Biochemist: The target is peptide methionine sulfoxide reductase MsrB: MSSSDRNDSRTDIVSRSDDKWREQLTPEQYRVCRQQGTEPPFTGALYHCKEKGEYHCSCCHQPLFSSEAKYDSGSGWPSYWQPLSDDAVTTEYDASHGMVRVEVKCARCQAHLGHVFPDGPQPTGMRYCINSVALSFVPPEQ

The starting minibinder is: RIRYLLRIRREPAEGVVVIAAEILREAPDGPRVIDYAVAIRRDEDEAIRDALRFAREWLEEFEAQ

Structure prediction before any mutation:
């Protein structure tokens, strides 16, 4: 009844209906970002991208990852050893159905991005394994 | 074609059974984990069934041509 009013402190949240997301996104973007799908490995347009710049959420366009944190994991998905900021993504522990993985979501619009694993390189030891279709590459501004 | 390997690994745990299901791909420097999940159950047979179901579903989705 009143709890949502007390939690309106974050002004950068993006919330849209599923119908509006479906109108805005390609079918594959919608399936992955809004329905928690996973793109096939080695097929994503950004898997081999080595250009300097940023990776932004395909849904809400907020910056999520830097090319400086991107590395070649060999996994078949774009991989990052950290997000751009502590507030760019959220993680959710999912233990339902007896299986456990850590989902990574866009903190602004809750898009499903992928998963995070503790088998990554220094300095963080983390591998953020992110669907290419959930990202848009943005080159640096001049 | 990409070939995937499955590795099932029991982790030490007290009071529960923890089984990791790891999907690996061959690479020039040896097999590499590309995806995994962990089954946590009180019963080992249940944990193994969950792990194998994850791997079967993964392969059906991504190994199909």
């Amino acid at each position: 009844m009143s709890s949502s009013d007390r939690n309106d402190s974050r002004t950068d949240i993006v919330s849209r209906s599923d119908d509006k997301w479906r109108e805005q996104l390609t079918p594959e973007q919608y399936r992955v970002c809004r329905q928690q799908g996973t793109e096939p490995p080695f097929t994503g347009a950004l898997y081999h991208c080595k250009e300097k710049g940023e990776y932004h959420c395909s849904c809400c366009h907020q910056p999520l990852f830097s090319s400086e944190a991107k590395y070649d994991s060999g996994s078949g998905w774009p991989s990052y050893w950290q997000p751009l900021s502590d507030d760019a993504v959220t993680t959710e522990y999912d233990a339902s159905h007896g299986m456990v993985r850590v989902e990574v979501k866009c903190a602004r619009c809750q898009a499903h991005l992928g998963h995070v694993f503790p088998d990554g390189p220094q300095p963080t030891g983390m591998r953020y394994c992110i669907n290419s279709v959930a990202l848009s590459f943005v080159p640096p501004e001049q | 074609r990409i070939r995937y390997l499955l590795r099932i690994r029991r982790e030490p745990a007290e009071g529960v059974v923890v089984i990791a299901a790891e999907i690996l791909r061959e690479a020039p420097d040896g097999p590499r984990v590309i995806d995994y999940a962990v089954a946590i159950r009180r019963d080992e047979d249940e944990a193994i069934r969950d792990a194998l179901r994850f791997a079967r579903e993964w392969l059906e989705e991504f190994e199909a041509q």

Structural biologist: All the structures and binding effects here are computed, not measured.

Biochemist: Is the binder with I34M/F54W/A64D expected to bind the target less well than the starting design?

Structural biologist: No, far better binding is expected, and this becomes the parent sequence. On the binder's third strand, I34 lies against target S75. M34 keeps that contact and the backbone hydrogen bond to target R127, and also reaches target P41, F42 and W77, rings that plausibly suit a long, flexible, nonpolar side chain. On the binder's helix, W54 rests on target M99 as F54 did, and W58 now meets target W77. D64, like A64, makes no lasting contact. This design alone cannot divide the credit among the swaps.

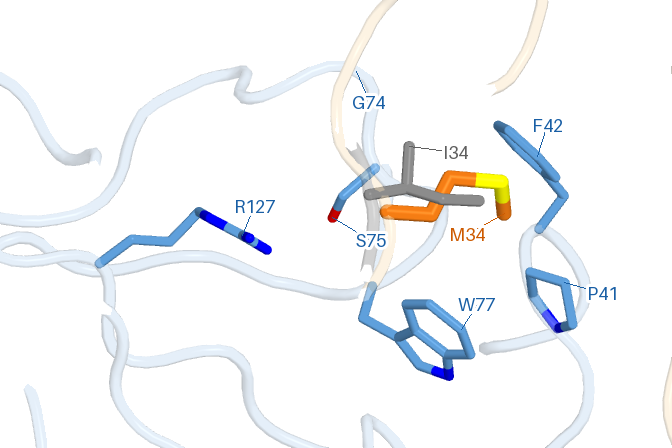
I34M near target P41, F42, S75, W77 and R127, with the old side chain gray, the new one orange and the target's residues blue. The close-ups each come from a single predicted structure, whose polar contacts are dashed; the text goes by what most predictions agree on, which may be fewer bonds.

Biochemist: If you tried W58R in the binder, what outcome would you anticipate?

Structural biologist: A large predicted decline. W58 lies against target W77, and with arginine there the binder has no reliable placement. A flexible, charged side chain is probably a poor substitute for that broad aromatic surface.

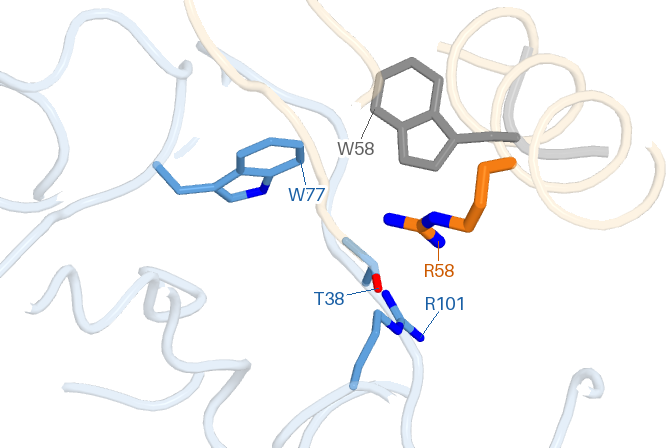
W58R with target T38, W77 and R101.

Biochemist: In the computational model, does I2P/R32E/D35E tighten or loosen the complex?

Structural biologist: It loosens the modelled complex greatly, leaving no dependable binding arrangement. In the parent sequence, I2 touches target F42, R32 lies on target G74 and hydrogen-bonds to the backbone of target S73, and D35 forms a salt bridge with target R101. Glutamate keeps the charge at 35 but may be too long, though the proline or the charge reversal at 32 could equally be responsible.

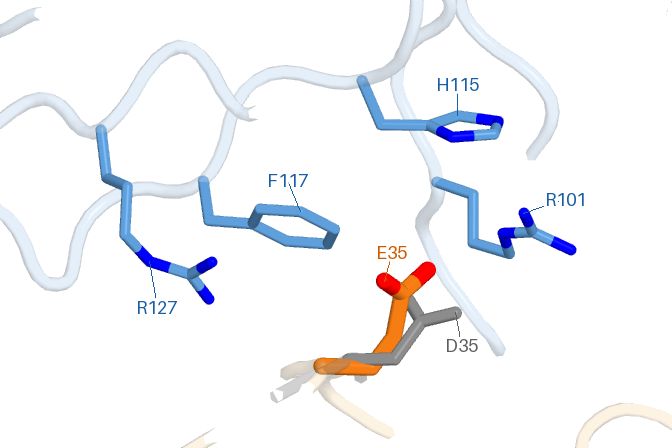
D35E with target R101, H115, F117 and R127.

Biochemist: Is E61G likely to make the binder stickier?

Structural biologist: No, it is predicted to be less sticky. E61, on the helix, only grazes target T38, and glycine has no lasting contact. So small a loss hardly explains the result, although glycine may also destabilize the helix.

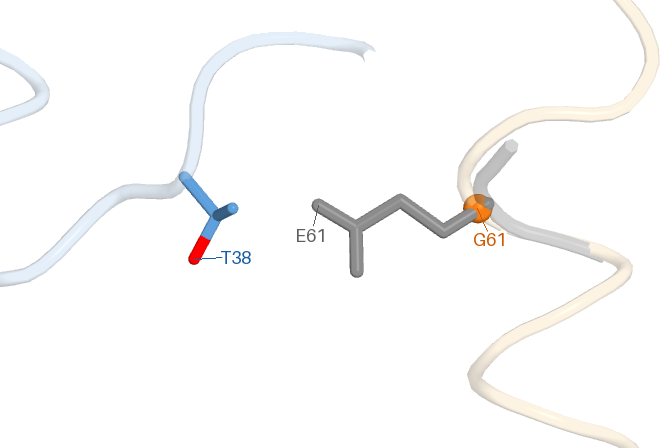
E61G beside target T38.

Biochemist: Is I2V/D35Y/E57K predicted to bind less well than the parent sequence?

Structural biologist: Yes, far weaker binding is predicted, with no trustworthy placement. Valine shortens the side chain that meets target F42, lysine reverses a charge that brushes target H97, and tyrosine removes the charge paired with target R101. I suspect the salt bridge most, but the swaps are not separated here.

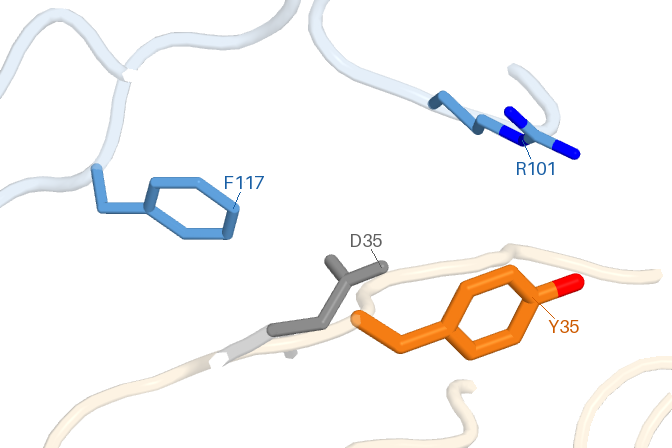
D35Y with target R101 and F117.

Biochemist: If you tried E57F/F62L, what would you anticipate for binding?

Structural biologist: A predicted decline. F57 settles against target H97, which glutamate only skimmed. But F62 covered target T38, P40 and P41, whereas the smaller leucine reaches only P41. Binder I2 also leaves target F42, binder R32 and M34 lose their hydrogen bonds to the target, and binder E22 approaches the like-charged target D119. These costs seem to outweigh the new contact.

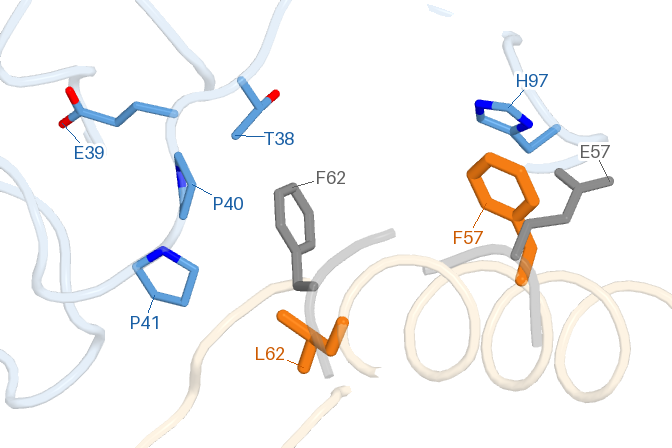
F62L and E57F with target T38, P40, P41 and H97.

Biochemist: In the model, does L5V/M34I/A37V tighten or loosen the complex?

Structural biologist: It loosens it sharply, and the prediction settles on no clear arrangement. L5, on the first strand, has no regular target contact. Isoleucine at 34 replaces the methionine that reaches target P41, F42 and W77, while valine adds bulk where A37 fits against target M99 and R101. Either could hurt, as could a change in the binder's own packing.

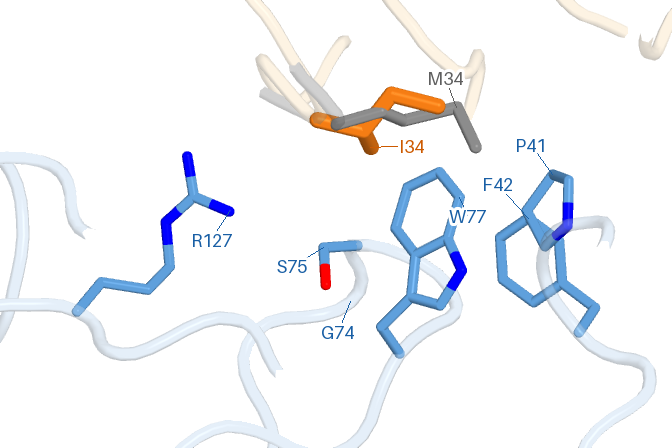
M34I with target P41, F42, S75, W77 and R127.

Biochemist: Is D35A likely to make the binder stickier?

Structural biologist: No, it is expected to be far less sticky, with no convincing placement. Alanine cannot form the salt bridge to target R101, and since this is the only swap, that pairing looks like an anchor for the third strand.

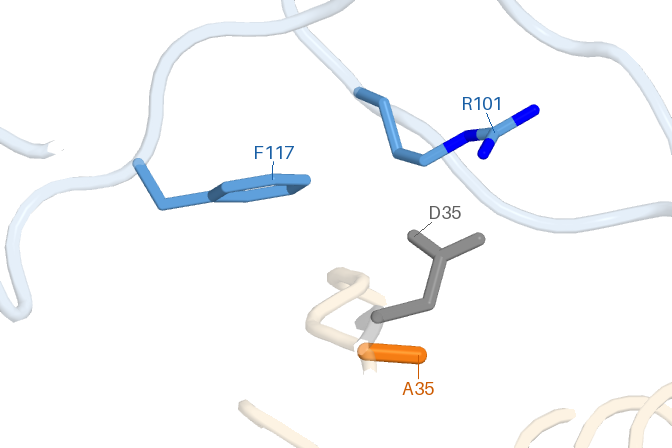
D35A with target R101 and F117.

Biochemist: Is weaker binding expected from I2Y/E61D?

Structural biologist: Yes, weaker binding is expected. I2 sits against target F42, whereas the larger tyrosine only brushes target P41 and F42. The shorter D61 loses the faint contact with target T38. Both fit a little less closely, and I cannot say which matters more.

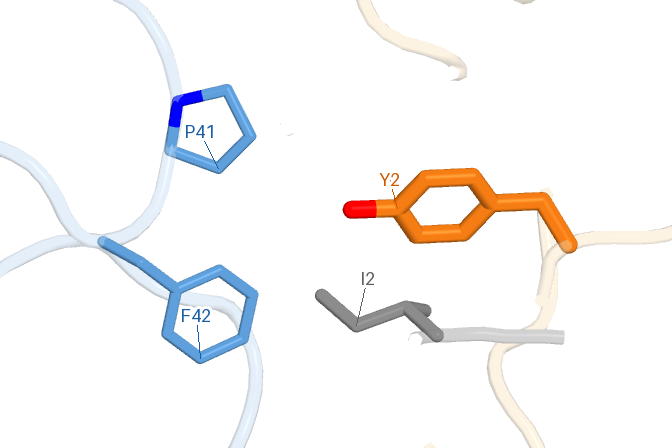
I2Y near target P41 and F42, with the old binder laid onto the new pose.

Biochemist: If you tried D35N, what outcome would you anticipate?

Structural biologist: A steep predicted decline. Asparagine is about the same size and still hydrogen-bonds to target R101, but it is neutral, which suggests that the charge itself matters. Binder I2 also loses target F42, binder R32 and M34 lose their hydrogen bonds to the target, and binder E22 nears the acidic target D119.

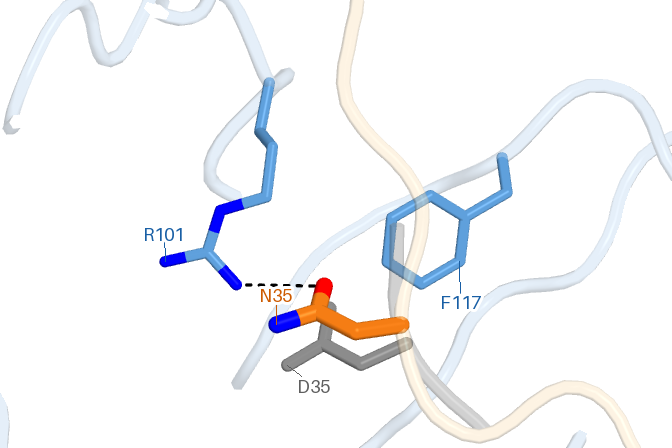
D35N with target R101 and F117.

Biochemist: Does V18P/M34P tighten or loosen the modelled complex?

Structural biologist: It is predicted to loosen it considerably. P34 retains target S75 and the backbone bond to target R127 but falls short of target P41, F42 and W77. Position 18 has no persistent target contact either way, though proline could distort the second strand. Binder R32 and R41 lose their hydrogen bonds to the backbone of target S73 and G98, and a new contact between binder I40 and target V100 does not compensate.

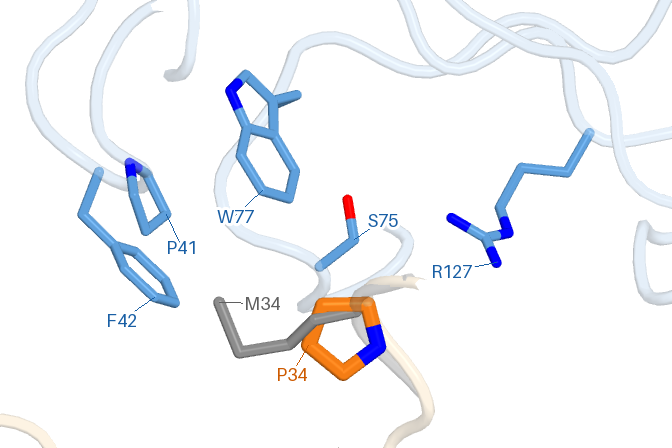
M34P with target P41, F42, S75, W77 and R127.

Biochemist: Is M34N/A37Y likely to make the binder stickier?

Structural biologist: No, it is predicted to be much less sticky, and its position on the target becomes uncertain. Asparagine offers a short, polar group to the rings that M34 touches, and tyrosine puts a large ring where A37 meets target M99 and R101. Either mismatch could be enough.

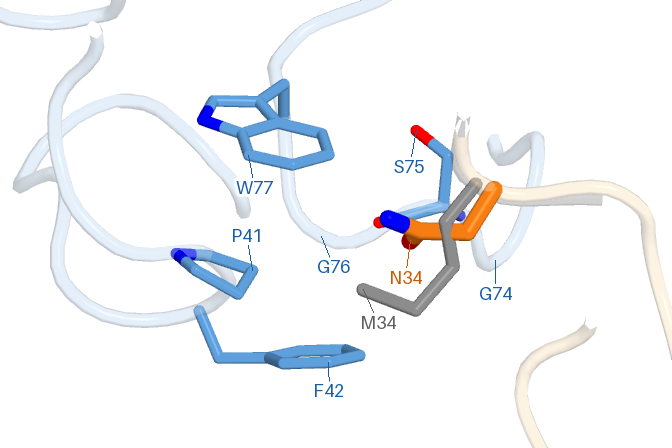
M34N near target P41, F42, S75 and W77, with the variant laid onto the earlier design's pose.

Biochemist: Is Y36R expected to bind less well than the parent sequence?

Structural biologist: No, better binding is expected, so it becomes the parent sequence. Y36, on the third strand, lies on target F117 and P118. Arginine keeps only F117, and binder R41 loses its hydrogen bond to the backbone of target G98, so the contacts do not explain the gain. A positive charge might suit the aromatic ring or the nearby target D119, but that is conjecture.

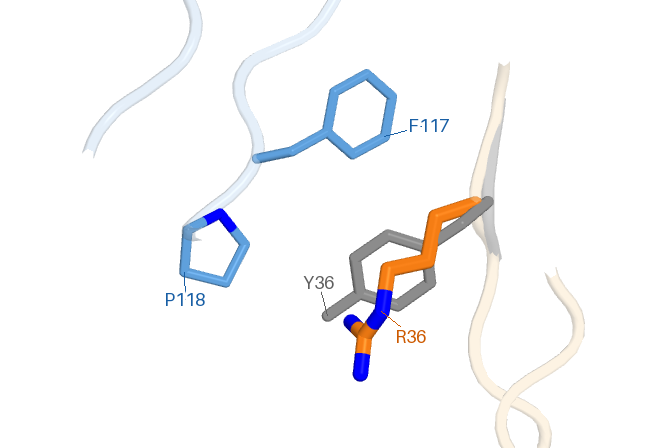
Y36R with target F117 and P118.

Biochemist: If you tried R32K/D50V, what would you anticipate?

Structural biologist: A predicted improvement, and both swaps join the parent sequence. K32 stays on target G74 but gives up the hydrogen bond to target S73. On the helix, D50 only skirts target H97, G98 and M99, whereas valine nestles against G98 and M99. Binder A51 now meets target M99 too, and binder R41 regains its bond to target G98. Replacing a charge with a nonpolar group beside that methionine is a plausible cause, though neither swap appears alone.

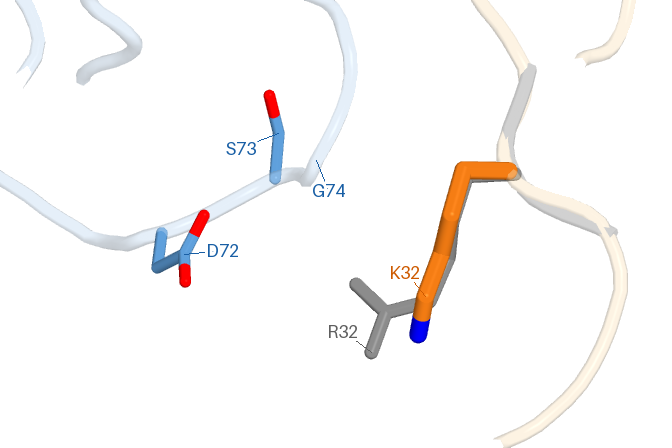
R32K with target D72, S73 and G74.

Biochemist: In the model, does M34I by itself tighten or loosen the complex?

Structural biologist: It loosens the modelled complex greatly. Isoleucine holds target S75 and W77 and the backbone bond to target R127, but loses target P41 and F42. Binding is predicted to suffer even though binder E22 no longer sits close to the like-charged target D119. This isolates position 34 and suggests that methionine's longer, unbranched reach contributed to the first design's gain.

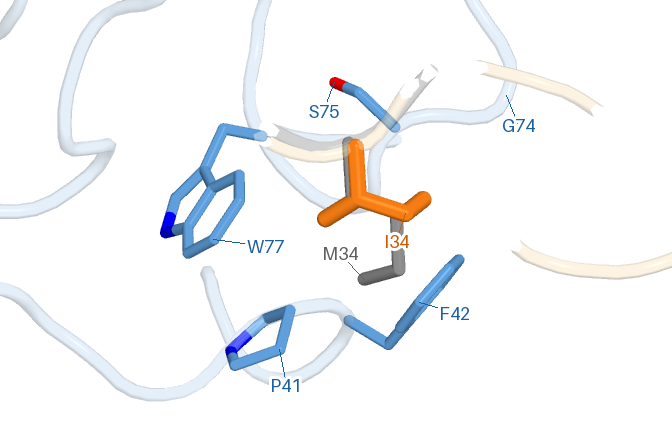
M34I with target P41, F42, G74, S75 and W77.

Biochemist: Is M34N/D35V likely to make the binder stickier?

Structural biologist: No, it is expected to be far less sticky, with no credible placement. The swaps remove both the nonpolar reach toward target P41 and F42 and the charge facing target R101, features that the single swaps suggest are each important.

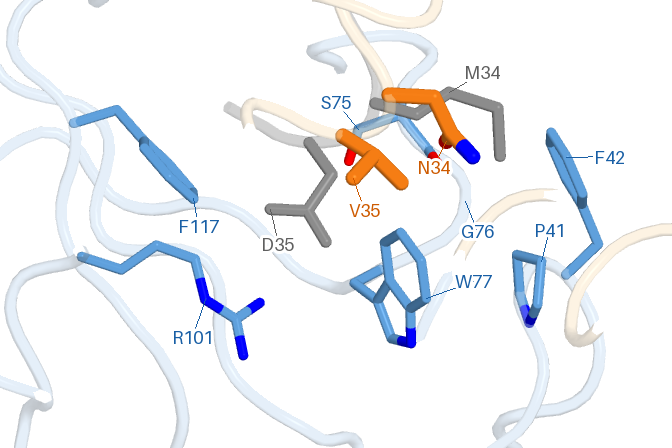
M34N and D35V near target P41, F42, W77 and R101, with the variant laid onto the earlier design's pose.

Biochemist: Is weaker binding predicted with A39H?

Structural biologist: Yes, much weaker binding is predicted. Histidine still touches target M99, as alanine does, but binder V50 loses target G98 and M99, and binder V38 no longer rests against target V100. Binder R41 gains contact with target G98, to little avail. The larger ring probably wedges the neighboring surfaces apart.

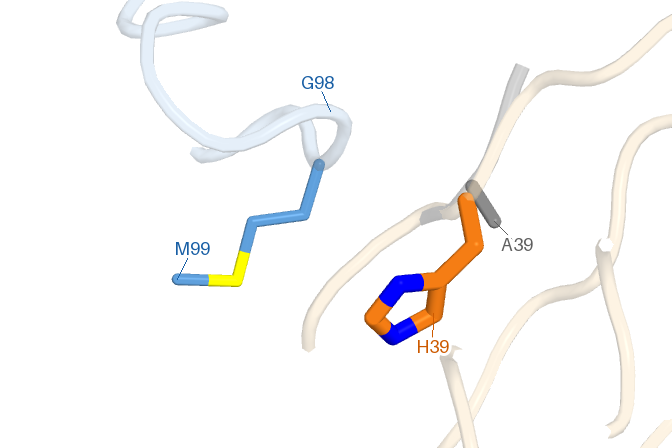
A39H with target G98 and M99.

Biochemist: If you tried A37K, what outcome would you anticipate?

Structural biologist: A large predicted decline, with no well-defined complex. A37 tucks against target M99 and R101. Lysine brings a positive charge next to that arginine, but designs with uncharged valine or tyrosine here also fare badly, alongside other swaps, so lack of room may be the common problem.

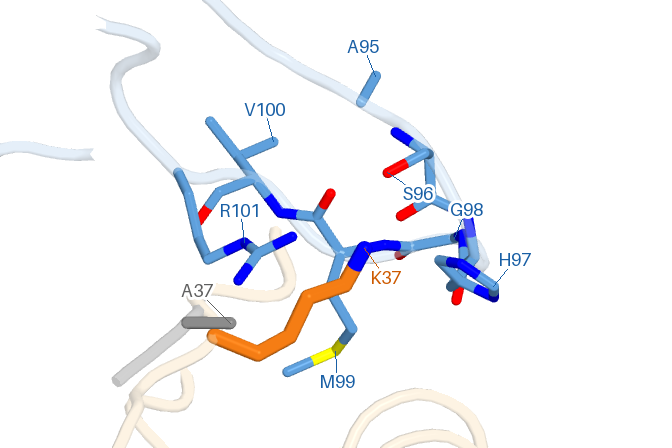
A37K near target M99, V100 and R101, with the variant laid onto the earlier design's pose.

Biochemist: Which design comes out best overall?

Structural biologist: The one carrying R32K/I34M/Y36R/D50V/F54W/A64D, which has a confidently modelled interface and is predicted to bind far better than the start: RIRYLLRIRREPAEGVVVIAAEILREAPDGPKVMDRAVAIRRDEDEAIRVALRWAREWLEEFEDQ

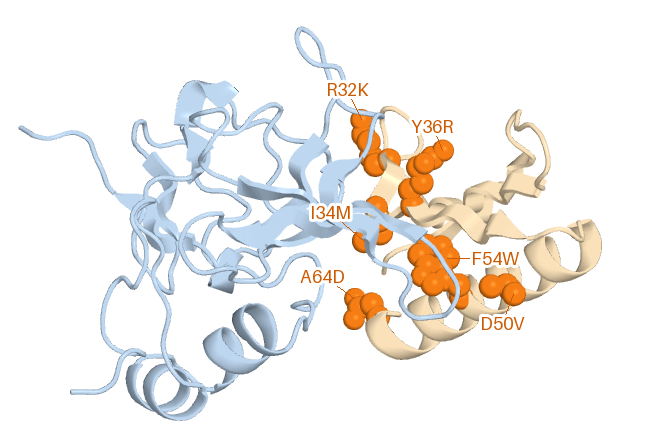
The whole final complex, with the target pale blue, the binder pale orange and the side chains that differ from the start as orange spheres.

Biochemist: What does this target want from a binder?

Structural biologist: The predictions favor a strand held by backbone hydrogen bonds from binder 34 to target R127 and from binder 38 to target V100. Along it, they favor methionine at 34 to reach target P41, F42 and W77, aspartate at 35 to pair with target R101, and small alanines at 37 and 39 against target M99. Arginine is preferred to tyrosine at 36, beside target F117, for unclear reasons.

On the binder's helix, they favor tryptophan at 58 against target W77 and glutamate over glycine at 61. Less certainly, because the evidence comes from combined swaps, they favor nonpolar V50 and W54 around target M99, F62 over target T38, P40 and P41, and the binder's I2 on target F42.

The changes to avoid, by these predictions, are a shorter side chain at 34, loss of the negative charge at 35, added bulk at 37 or 39, and arginine in place of the aromatic ring at 58.